The target was an SRPBCC family protein from Devosia sp., with the sequence: MSSEAISIVIEQPFDEVYRFLVDPLNFPSWGPAQSSDMRHLGAGDWLVDFQKGPMILRFTEPNLYGVLDYRIFRPGDAPGHLVSVRLLPVGEACELTMIWRQRLGVGDQQFAAECIGIRGYFARLKTLLEADAGD

The starting design was an 87-residue minibinder: GLEELERKLANSLKALPYFFEFFGFDNAEEMGEEFKKIFQSSENAEEAIRKAKKALKKYTNDPAVEAGLEDLARKYFRLRDLVRRNR

Here is the predicted structure of the unmutated complex.
């Protein structure tokens, strides 16, 4: 079982990036949501349409430590594994890091592809946030 | 060794259908073969990326897919260059 730290530097202040990311309603603008429709299920749980059907995203409560951990699972299933996500200040910028774990039954080539795909979503996020700041 | 580098090179291409499947494309195997041919027929990473971006437009305008595909191309060419230097 392997894991990878997937990181990107976002050339924007920590507080602005954290405020954007901690708001579940912003997820469809950069993440793998099929549509912008999100339905709040209570607490940190949101129903989101993914390519393979609806999923529940369970977000960590807003905090002062840059924690953006989440769980993802199908409605009716037990919550999935916690995915560790941290935002850290780096000078006038910040760094977003996700620890992605190779799940049972996922081969090395699929795992490598998942990591590259996640980095692709991080690139989308970076482009989105850095373009908006130019306004 | 060279044998290990050649294995890594071949494996970098085998990730392509999984990459497209990750983004939800129903024709991921077909796309994987198409972009494999683009990489293998290109002289360098820059040529491959230009060709791949052009070919990708018929499937998506998603910049996340484009960014990941660039990463795959650069990995492939780094490995290919290492293999060629060690032959």
């Amino acid at each position: 079982m392997s894991s990878e730290a997937i990181s990107i530097v976002i050339e924007q202040p920590f507080d602005e990036v954290y405020r954007f990311l901690v708001d579940p309603l912003n997820f469809p603008s950069w993440g793998p949501a099929q549509s912008s429709d999100m339905r709040h299920l209570g607490a940190g749980d949101w129903l989101v349409d993914f390519q393979k059907g609806p999923m529940i995203l369970r977000f960590t409560e807003p905090n002062l430590y840059g924690v953006l951990d989440y769980r993802i699972f199908r409605p009716g299933d037990a919550p999935g594994h916690l995915v560790s996500v941290r935002l850290l200040p780096v000078g006038e910028a910040c760094e977003l890091t996700m620890i992605w774990r190779q799940r049972l039954g996922v081969g090395d080539q699929q795992f490598a592809a998942e990591c590259i795909g996640i980095r692709g979503y991080f690139a989308r996020l970076k482009t989105l946030l850095e373009a908006d700041a130019g306004d | 060794g060279l044998e290990e580098l050649e294995r890594k090179l071949a494996n970098s291409l085998k990730a392509l259908p999984y990459f497209f499947e990750f983004f939800g494309f129903d024709n991921a195997e077909e796309m994987g073969e198409e972009f494999k041919k683009i990489f293998q027929s290109s002289e360098n990473a820059e040529e491959a990326i230009r060709k791949a971006k052009k070919a990708l437009k018929k499937y998506t305008n998603d910049p996340a897919v484009e960014a990941g595909l660039e990463d795959l191309a650069r990995k492939y060419f780094r490995l290919r260059d290492l293999v060629r230097r060690n032959r």

The site lay along a target helix running from Gln109 to Arg124, beside a loop bearing Gln51 and Lys52. The target's Gly117 and Gly120, having no side chains, left room on this helix for binder residues to approach closely. The binder met it with helices 1 and 4 and nearby loops. All structures and binding effects described here were inferred by computation, not observed in experiments. Each candidate was made from the best design so far, called the parent.

The first candidate combined K14Y and F22G in binder helix 1. Lys14 had rested against the target's Gln109, and Phe22 against its Glu114, Gly117 and Tyr121. With these mutations, the binder ended up with far worse predicted binding. It could no longer be placed on the target with confidence. Glycine removes the aromatic ring and tends to destabilize helices, which made F22G the likelier cause, although K14Y may have contributed.

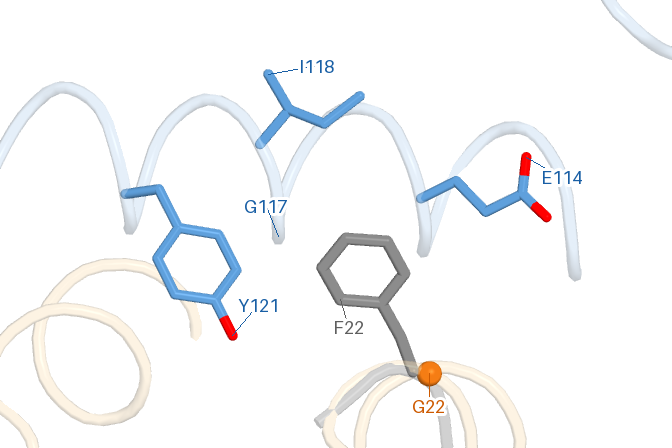
F22G, overlaid on the parent's pose, with the old side chain in gray, the new residue in orange and target Glu114, Gly117, Ile118 and Tyr121 in blue. Dashes in these pictures mark polar contacts in a single prediction; the description keeps to bonds found in a majority of the models.

Next came F23M, K75R and L82R. The binder's Phe23 had covered target Gly117 and Tyr121, while Lys75 and Leu82, in helix 4, had no lasting contacts. Carrying these mutations, the binder formed a stronger modelled interaction than the parent and took its place. Met23 kept both partners, Arg75 reached target Ile116 despite the like charge of target Arg119 nearby, and Arg82 stayed out of contact. Binder Phe19 also gained target Gly117, amid other shifts. Flexible methionine may have let the helices settle together better, but its effect was not isolated.

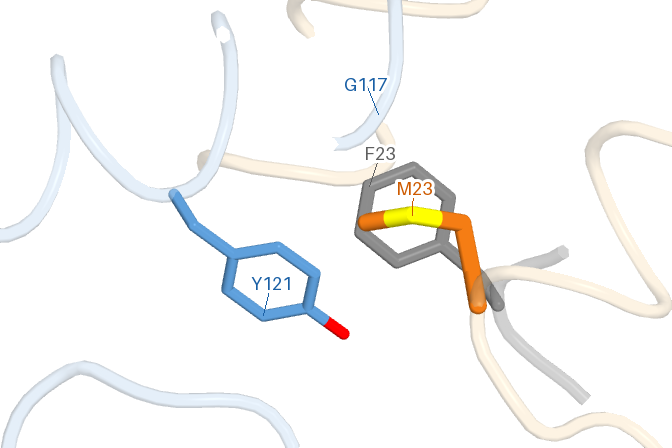
F23M beside target Gly117 and Tyr121.

F25Y changed a binder loop residue that had grazed target Gln51, and A67F changed a helix 4 residue with no steady partner. The pair was expected to improve binding, and this candidate became the parent. Tyr25 still only grazed Gln51, whereas Phe67 reached the target's Ala123. Extra nonpolar contact over that small side chain plausibly explained the gain, even though binder Asp26 lost a hydrogen bond to Gln51.

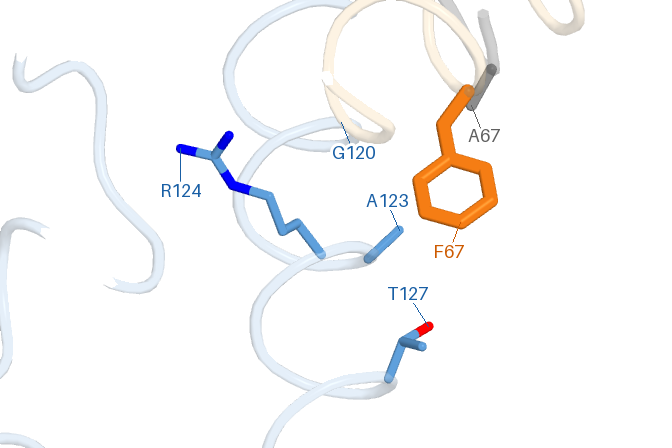
A67F with target Gly120, Ala123, Arg124 and Thr127.

Another candidate carried M23H, Y25F and N44D. Met23 had lain against target Gly117 and Tyr121, Tyr25 had brushed target Gln51, and Asn44 sat in a binder loop without a partner. In the prediction, the binder ended up binding about as well as before, so the parent was kept. His23 lost Gly117 but stayed against Tyr121 and hydrogen-bonded to it, while Phe25 and Asp44 made no steady contacts. The polar bond may have offset the lost packing.

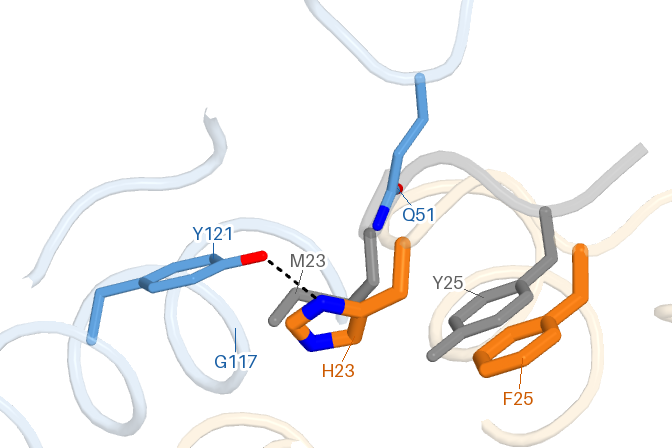
M23H and Y25F near target Gln51, Gly117 and Tyr121.

F22I and A64E altered both contacting helices. In this parent, Phe22 touched target Glu114, Gly117 and Ile118, and Ala64 nestled against target Gly120, Tyr121 and Arg124. Carrying both mutations, the binder formed a far weaker computed interaction than the parent. No reliable bound arrangement emerged. Branched isoleucine may have been a poor substitute for a flat ring, and glutamate may have been too large for the alanine's space, even with an arginine nearby.

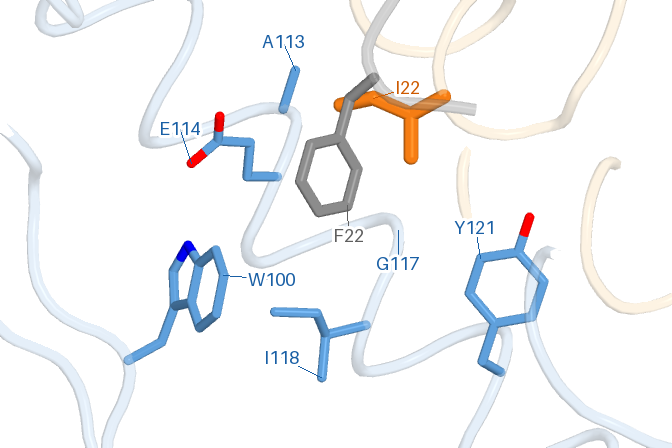
F22I among target Trp100, Glu114, Gly117, Ile118 and Tyr121.

A64T was then paired with R75K. Ala64 sat against target Gly120, Tyr121 and Arg124, and Arg75 in this parent hydrogen-bonded to target Gln109. The mutations were expected to weaken binding greatly. Thr64 kept Gly120 and Tyr121 and hydrogen-bonded to Arg124, but the binder's Pro63 lost its contact with that arginine, and Lys75 only skimmed target Ala112. Crowding by the branched threonine or the loss of Arg75 could have been responsible. Either way, a new hydrogen bond did not guarantee a better design.

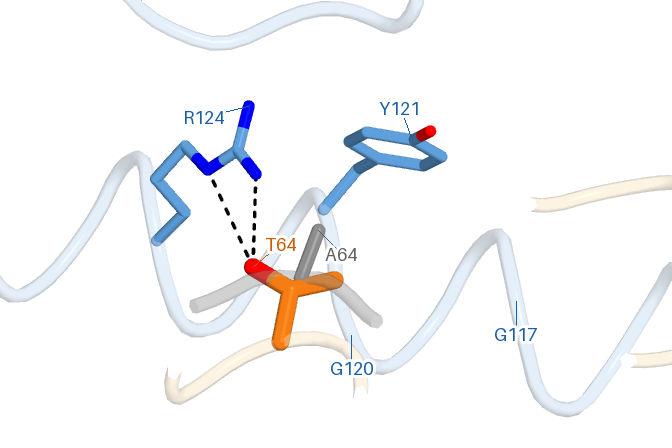
A64T facing target Gly117, Gly120, Tyr121 and Arg124.

E21D and M23L both fell in binder helix 1, where Glu21 had formed a salt bridge with target Lys52 and Met23 had touched target Gly117 and Tyr121. With this pair, the binder ended up binding far worse in the model. Asp21 kept the salt bridge and added a backbone hydrogen bond, while Leu23 retained only Tyr121. The contacts did not explain so large a drop, since His23 had also given up Gly117 without an overall penalty.

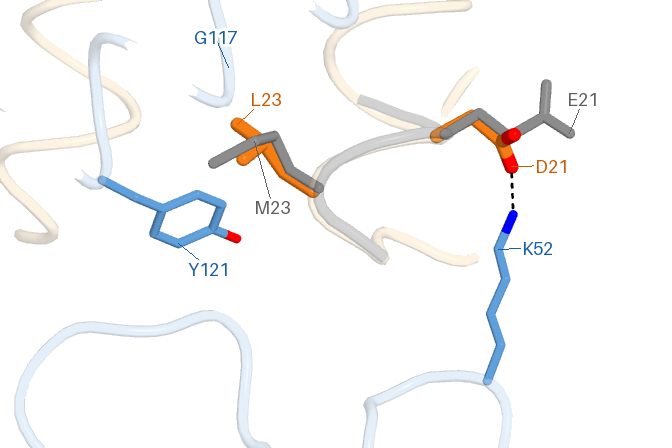
M23L and E21D with target Lys52, Gly117 and Tyr121.

The next candidate joined F22T to G68I. Phe22 had lain across target Glu114, Gly117 and Ile118, and Gly68, in binder helix 4, had just reached target Ile116. With these mutations, the predicted interaction was much weaker than the parent's. The binder had no dependable position on the target. Threonine probably could not cover the surface that the ring had, and a side chain at position 68 may have wedged the helices apart.

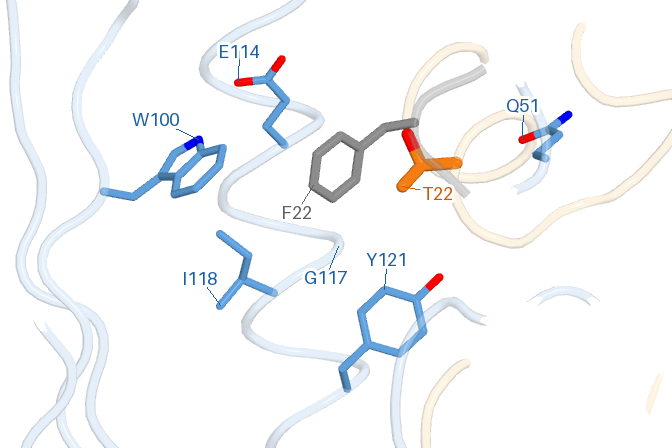
F22T near target Trp100, Glu114, Gly117, Ile118 and Tyr121.

Y18M, E21T and A64I came together. Tyr18 had leaned on target Gln109 and Gln110, Glu21 had paired with target Lys52, and Ala64 had met target Gly120, Tyr121 and Arg124. The trio was expected to weaken binding sharply. Met18 kept both glutamines, but Thr21 lost the salt bridge. Ile64 traded Tyr121 for target Ala123, while binder Phe67 lost Ala123 and binder Pro63 lost Arg124. This suggested that bulk at position 64 displaced its neighbours, though all three mutations could have mattered.

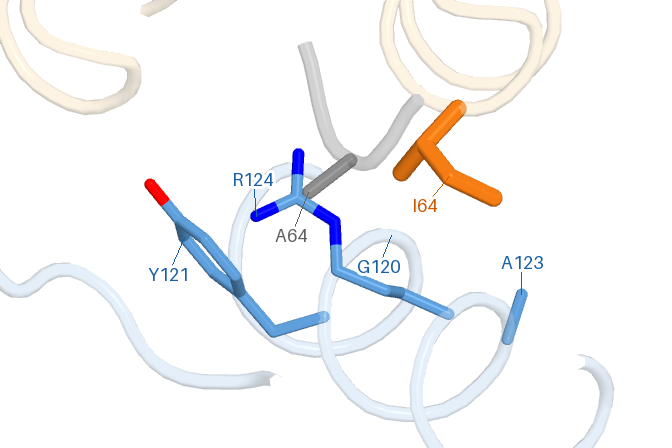
A64I against target Gly120, Tyr121, Ala123 and Arg124.

A15M and D71E lengthened one side chain on each contacting helix. Ala15 had scarcely reached target Gln109 and Ala113, and Asp71 had touched target Ile116. With these mutations, the binder ended up with better predicted binding and became the parent. Met15 spread across the target's Gln109, Ala112, Ala113 and Ile116, while Glu71 kept Ile116 and formed a salt bridge with target Arg119. Binder Lys14 drew back from Gln109. The longer side chains seemed to fill unused space, but their shares of the gain could not be separated.

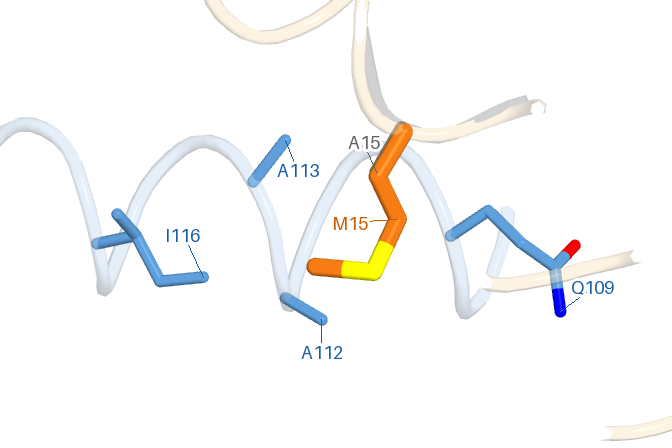
A15M alongside target Gln109, Ala112, Ala113 and Ile116.

Y18Q and E71W followed. Tyr18 had rested on target Gln109 and Gln110, and Glu71 had engaged target Ile116 and Arg119. Carrying the pair, the binder formed a far weaker modelled interaction than the parent. Both new residues kept the same neighbours, but the salt bridge vanished and binder Met15 lost target Ala113. Removing the tyrosine ring or inserting a bulky tryptophan may have spoiled the fit, even with the partners nearly unchanged.

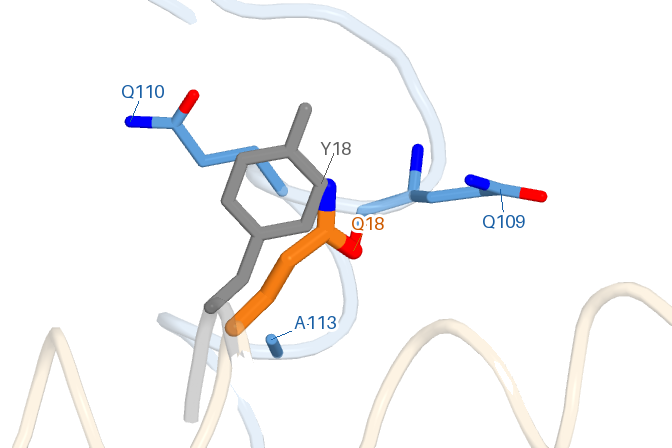
Y18Q beside target Gln109, Gln110 and Ala113.

K14Q, E21I and M23S all lay in binder helix 1. Lys14 had brushed target Gln109, Glu21 had paired with target Lys52, and Met23 had covered target Gly117 and Tyr121. The set was expected to weaken binding. Gln14 remained marginal, Ile21 found no steady partner, and Ser23 hardly reached Tyr121. The likely cost was losing a charge pair and a patch of packing at once.

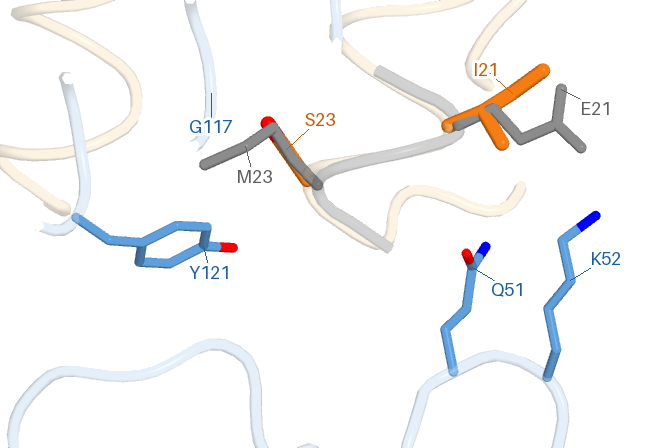
M23S and E21I with target Gln51, Lys52, Gly117 and Tyr121.

M15H and F22R replaced two nonpolar binder residues. Met15 had spanned target Gln109, Ala112, Ala113 and Ile116, and Phe22 had covered target Glu114, Gly117 and Ile118. As for this candidate, its computed binding ended up far worse. No trustworthy complex was obtained. Burying polar or charged groups against this largely nonpolar stretch was probably costly, whatever attraction Glu114 offered an arginine.

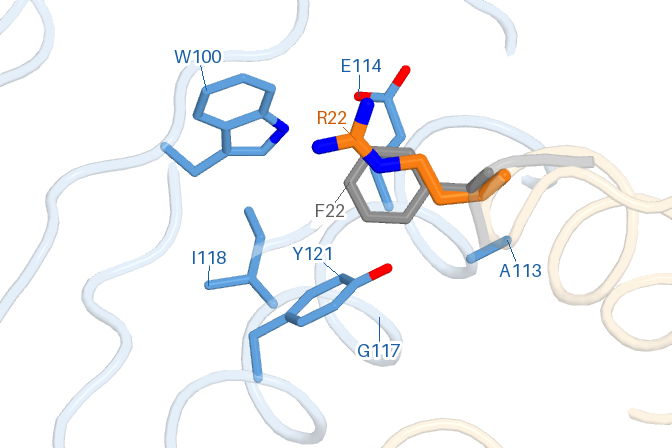
F22R among target Trp100, Ala113, Glu114, Gly117, Ile118 and Tyr121.

M23W and G68Y introduced aromatic rings where Met23 had touched target Gly117 and Tyr121 and Gly68 had skimmed target Ile116. Carrying them, the binder formed a predicted interaction much weaker than the parent's. Its placement became uncertain, so no new contacts could be assigned. One or both rings may have been too large for the gap between the proteins.

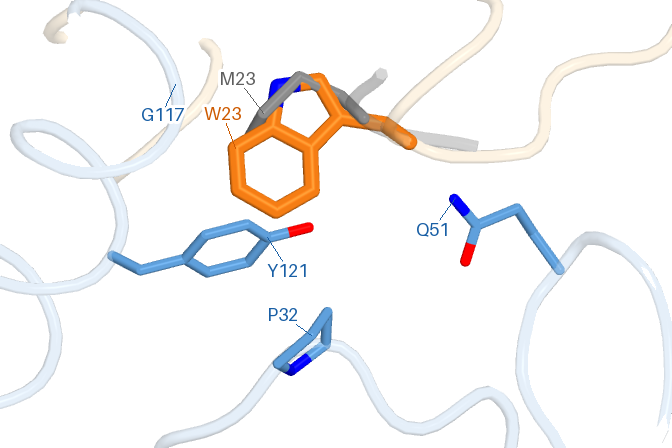
M23W, overlaid on the parent's pose, with target Pro32, Gln51, Gly117 and Tyr121.

S41E and N44D added negative charge to binder helix 2 and the loop after it, where neither original residue had steadily touched the target. The mutations were expected to leave binding about as it was, and the parent stayed. Neither new side chain found a partner, presumably because both lay away from the interface.

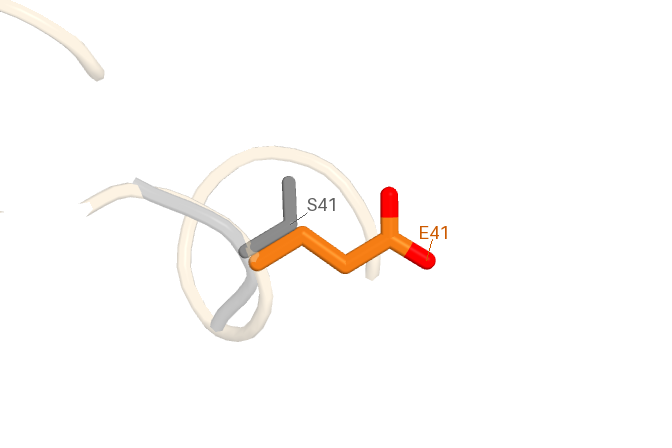
S41E, with no target residue near enough to be drawn.

E21K and G68H changed the binder residue that had paired with target Lys52 and the one that had grazed target Ile116. With both, the binder ended up binding far worse in the prediction. It took up no well-defined position. Lys21 could have repelled Lys52, and His68 could have crowded the interface. Every larger residue tried at binder position 68 accompanied this kind of result, although always alongside another suspect mutation.

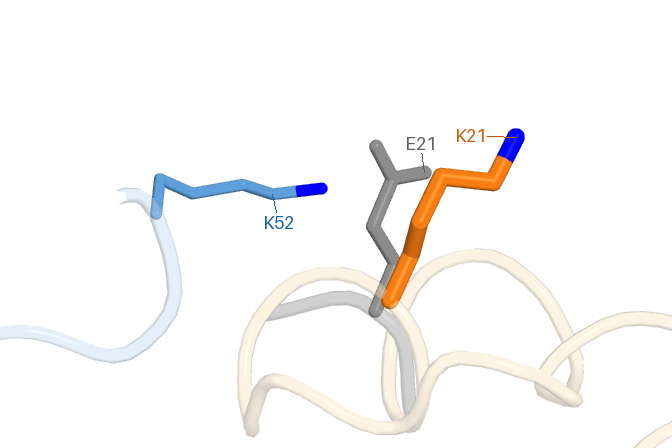
E21K, overlaid on the parent's pose, next to target Lys52.

A64S, F67N and E71I reworked binder helix 4. Ala64 had met target Gly120, Tyr121 and Arg124, Phe67 had covered target Arg119, Gly120 and Ala123, and Glu71 had engaged target Ile116 and Arg119. Carrying all three, the binder formed a modelled interaction that roughly matched the parent's, and the parent was retained. Ser64 touched only Tyr121, Asn67 kept Gly120 and Ala123 and hydrogen-bonded to the Gly120 backbone, and Ile71 lay against Ile116 and Arg119. Serine was apparently small enough to fit, and the salt bridge was either dispensable or compensated for.

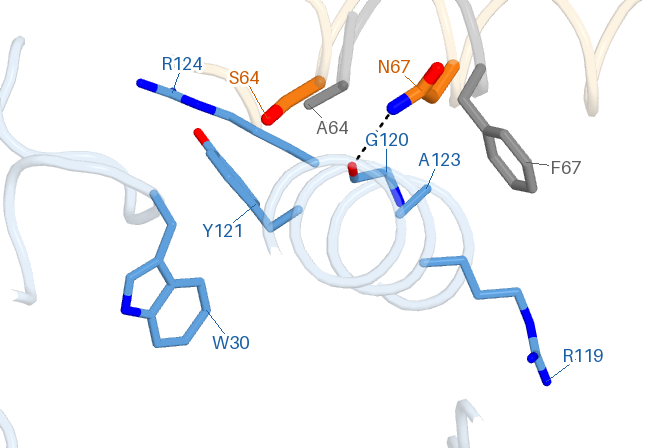
F67N and A64S near target Arg119, Gly120, Tyr121, Ala123 and Arg124.

Another candidate combined N11D, D62N and F67K. The binder's Asn11 had touched target Gln109, its loop residue Asp62 had formed a salt bridge with target Arg124, and Phe67 had covered target Arg119, Gly120 and Ala123. The mutations were expected to leave binding essentially unchanged and were not adopted. Asp11 added a hydrogen bond to Gln109, Asn62 hydrogen-bonded to target Tyr121 and Arg124, and Lys67 kept Ala123. The new hydrogen bonds may have made up for the lost salt bridge and ring.

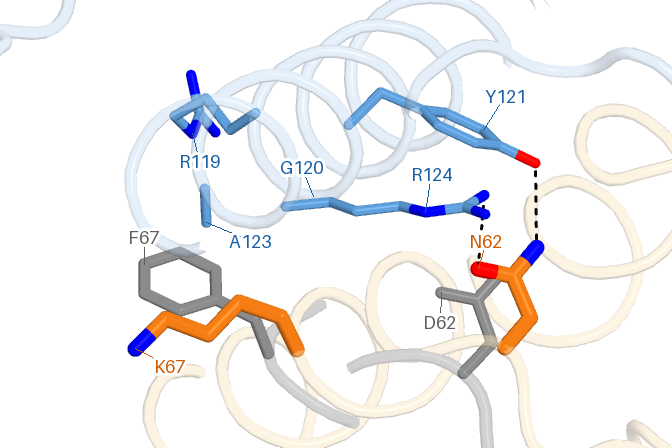
F67K and D62N with target Arg119, Gly120, Tyr121, Ala123 and Arg124.

The best design overall carried A15M, F23M, F25Y, A67F, D71E, K75R and L82R. Its interface was modelled with confidence, and it was predicted to bind far better than the starting design. Its sequence was: GLEELERKLANSLKMLPYFFEFMGYDNAEEMGEEFKKIFQSSENAEEAIRKAKKALKKYTNDPAVEFGLEELARRYFRLRDRVRRNR

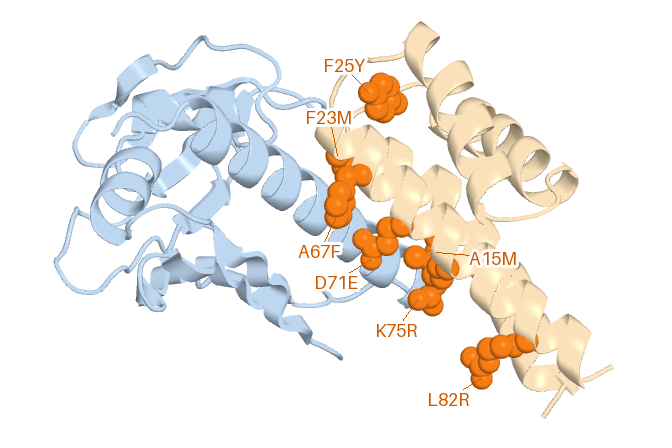
The whole final complex, with the target in pale blue, the binder in pale orange and the side chains that differ from the start as orange spheres.

Because mutations always came in groups, the preferences at single positions remained inferences. On binder helix 1, the predictions favored broad, mostly nonpolar side chains: Met15 over target Ala112, Ala113 and Ile116, Tyr18 on target Gln109 and Gln110, and Phe19, Phe22 and Met23 around target Gly117. Histidine appeared tolerable at position 23. On helix 4, they favored a small residue at 64, alanine or perhaps serine, and glycine at 68. They also favored a side chain at 67 long enough to reach target Ala123, not necessarily an aromatic one, with Glu71 and the unvaried Leu72 against target Ile116.

Around that core, binder Glu21, Asp62 and Glu71 paired with target Lys52, Arg124 and Arg119, respectively. Uncharged replacements were tolerated at 62 (asparagine) and 71 (isoleucine), whereas every candidate that altered Glu21 fared worse. Above all, the predictions disfavored candidates that replaced Phe22, put a branched or long side chain at 64, or added bulk at 68, where the two proteins seemed to need a close approach.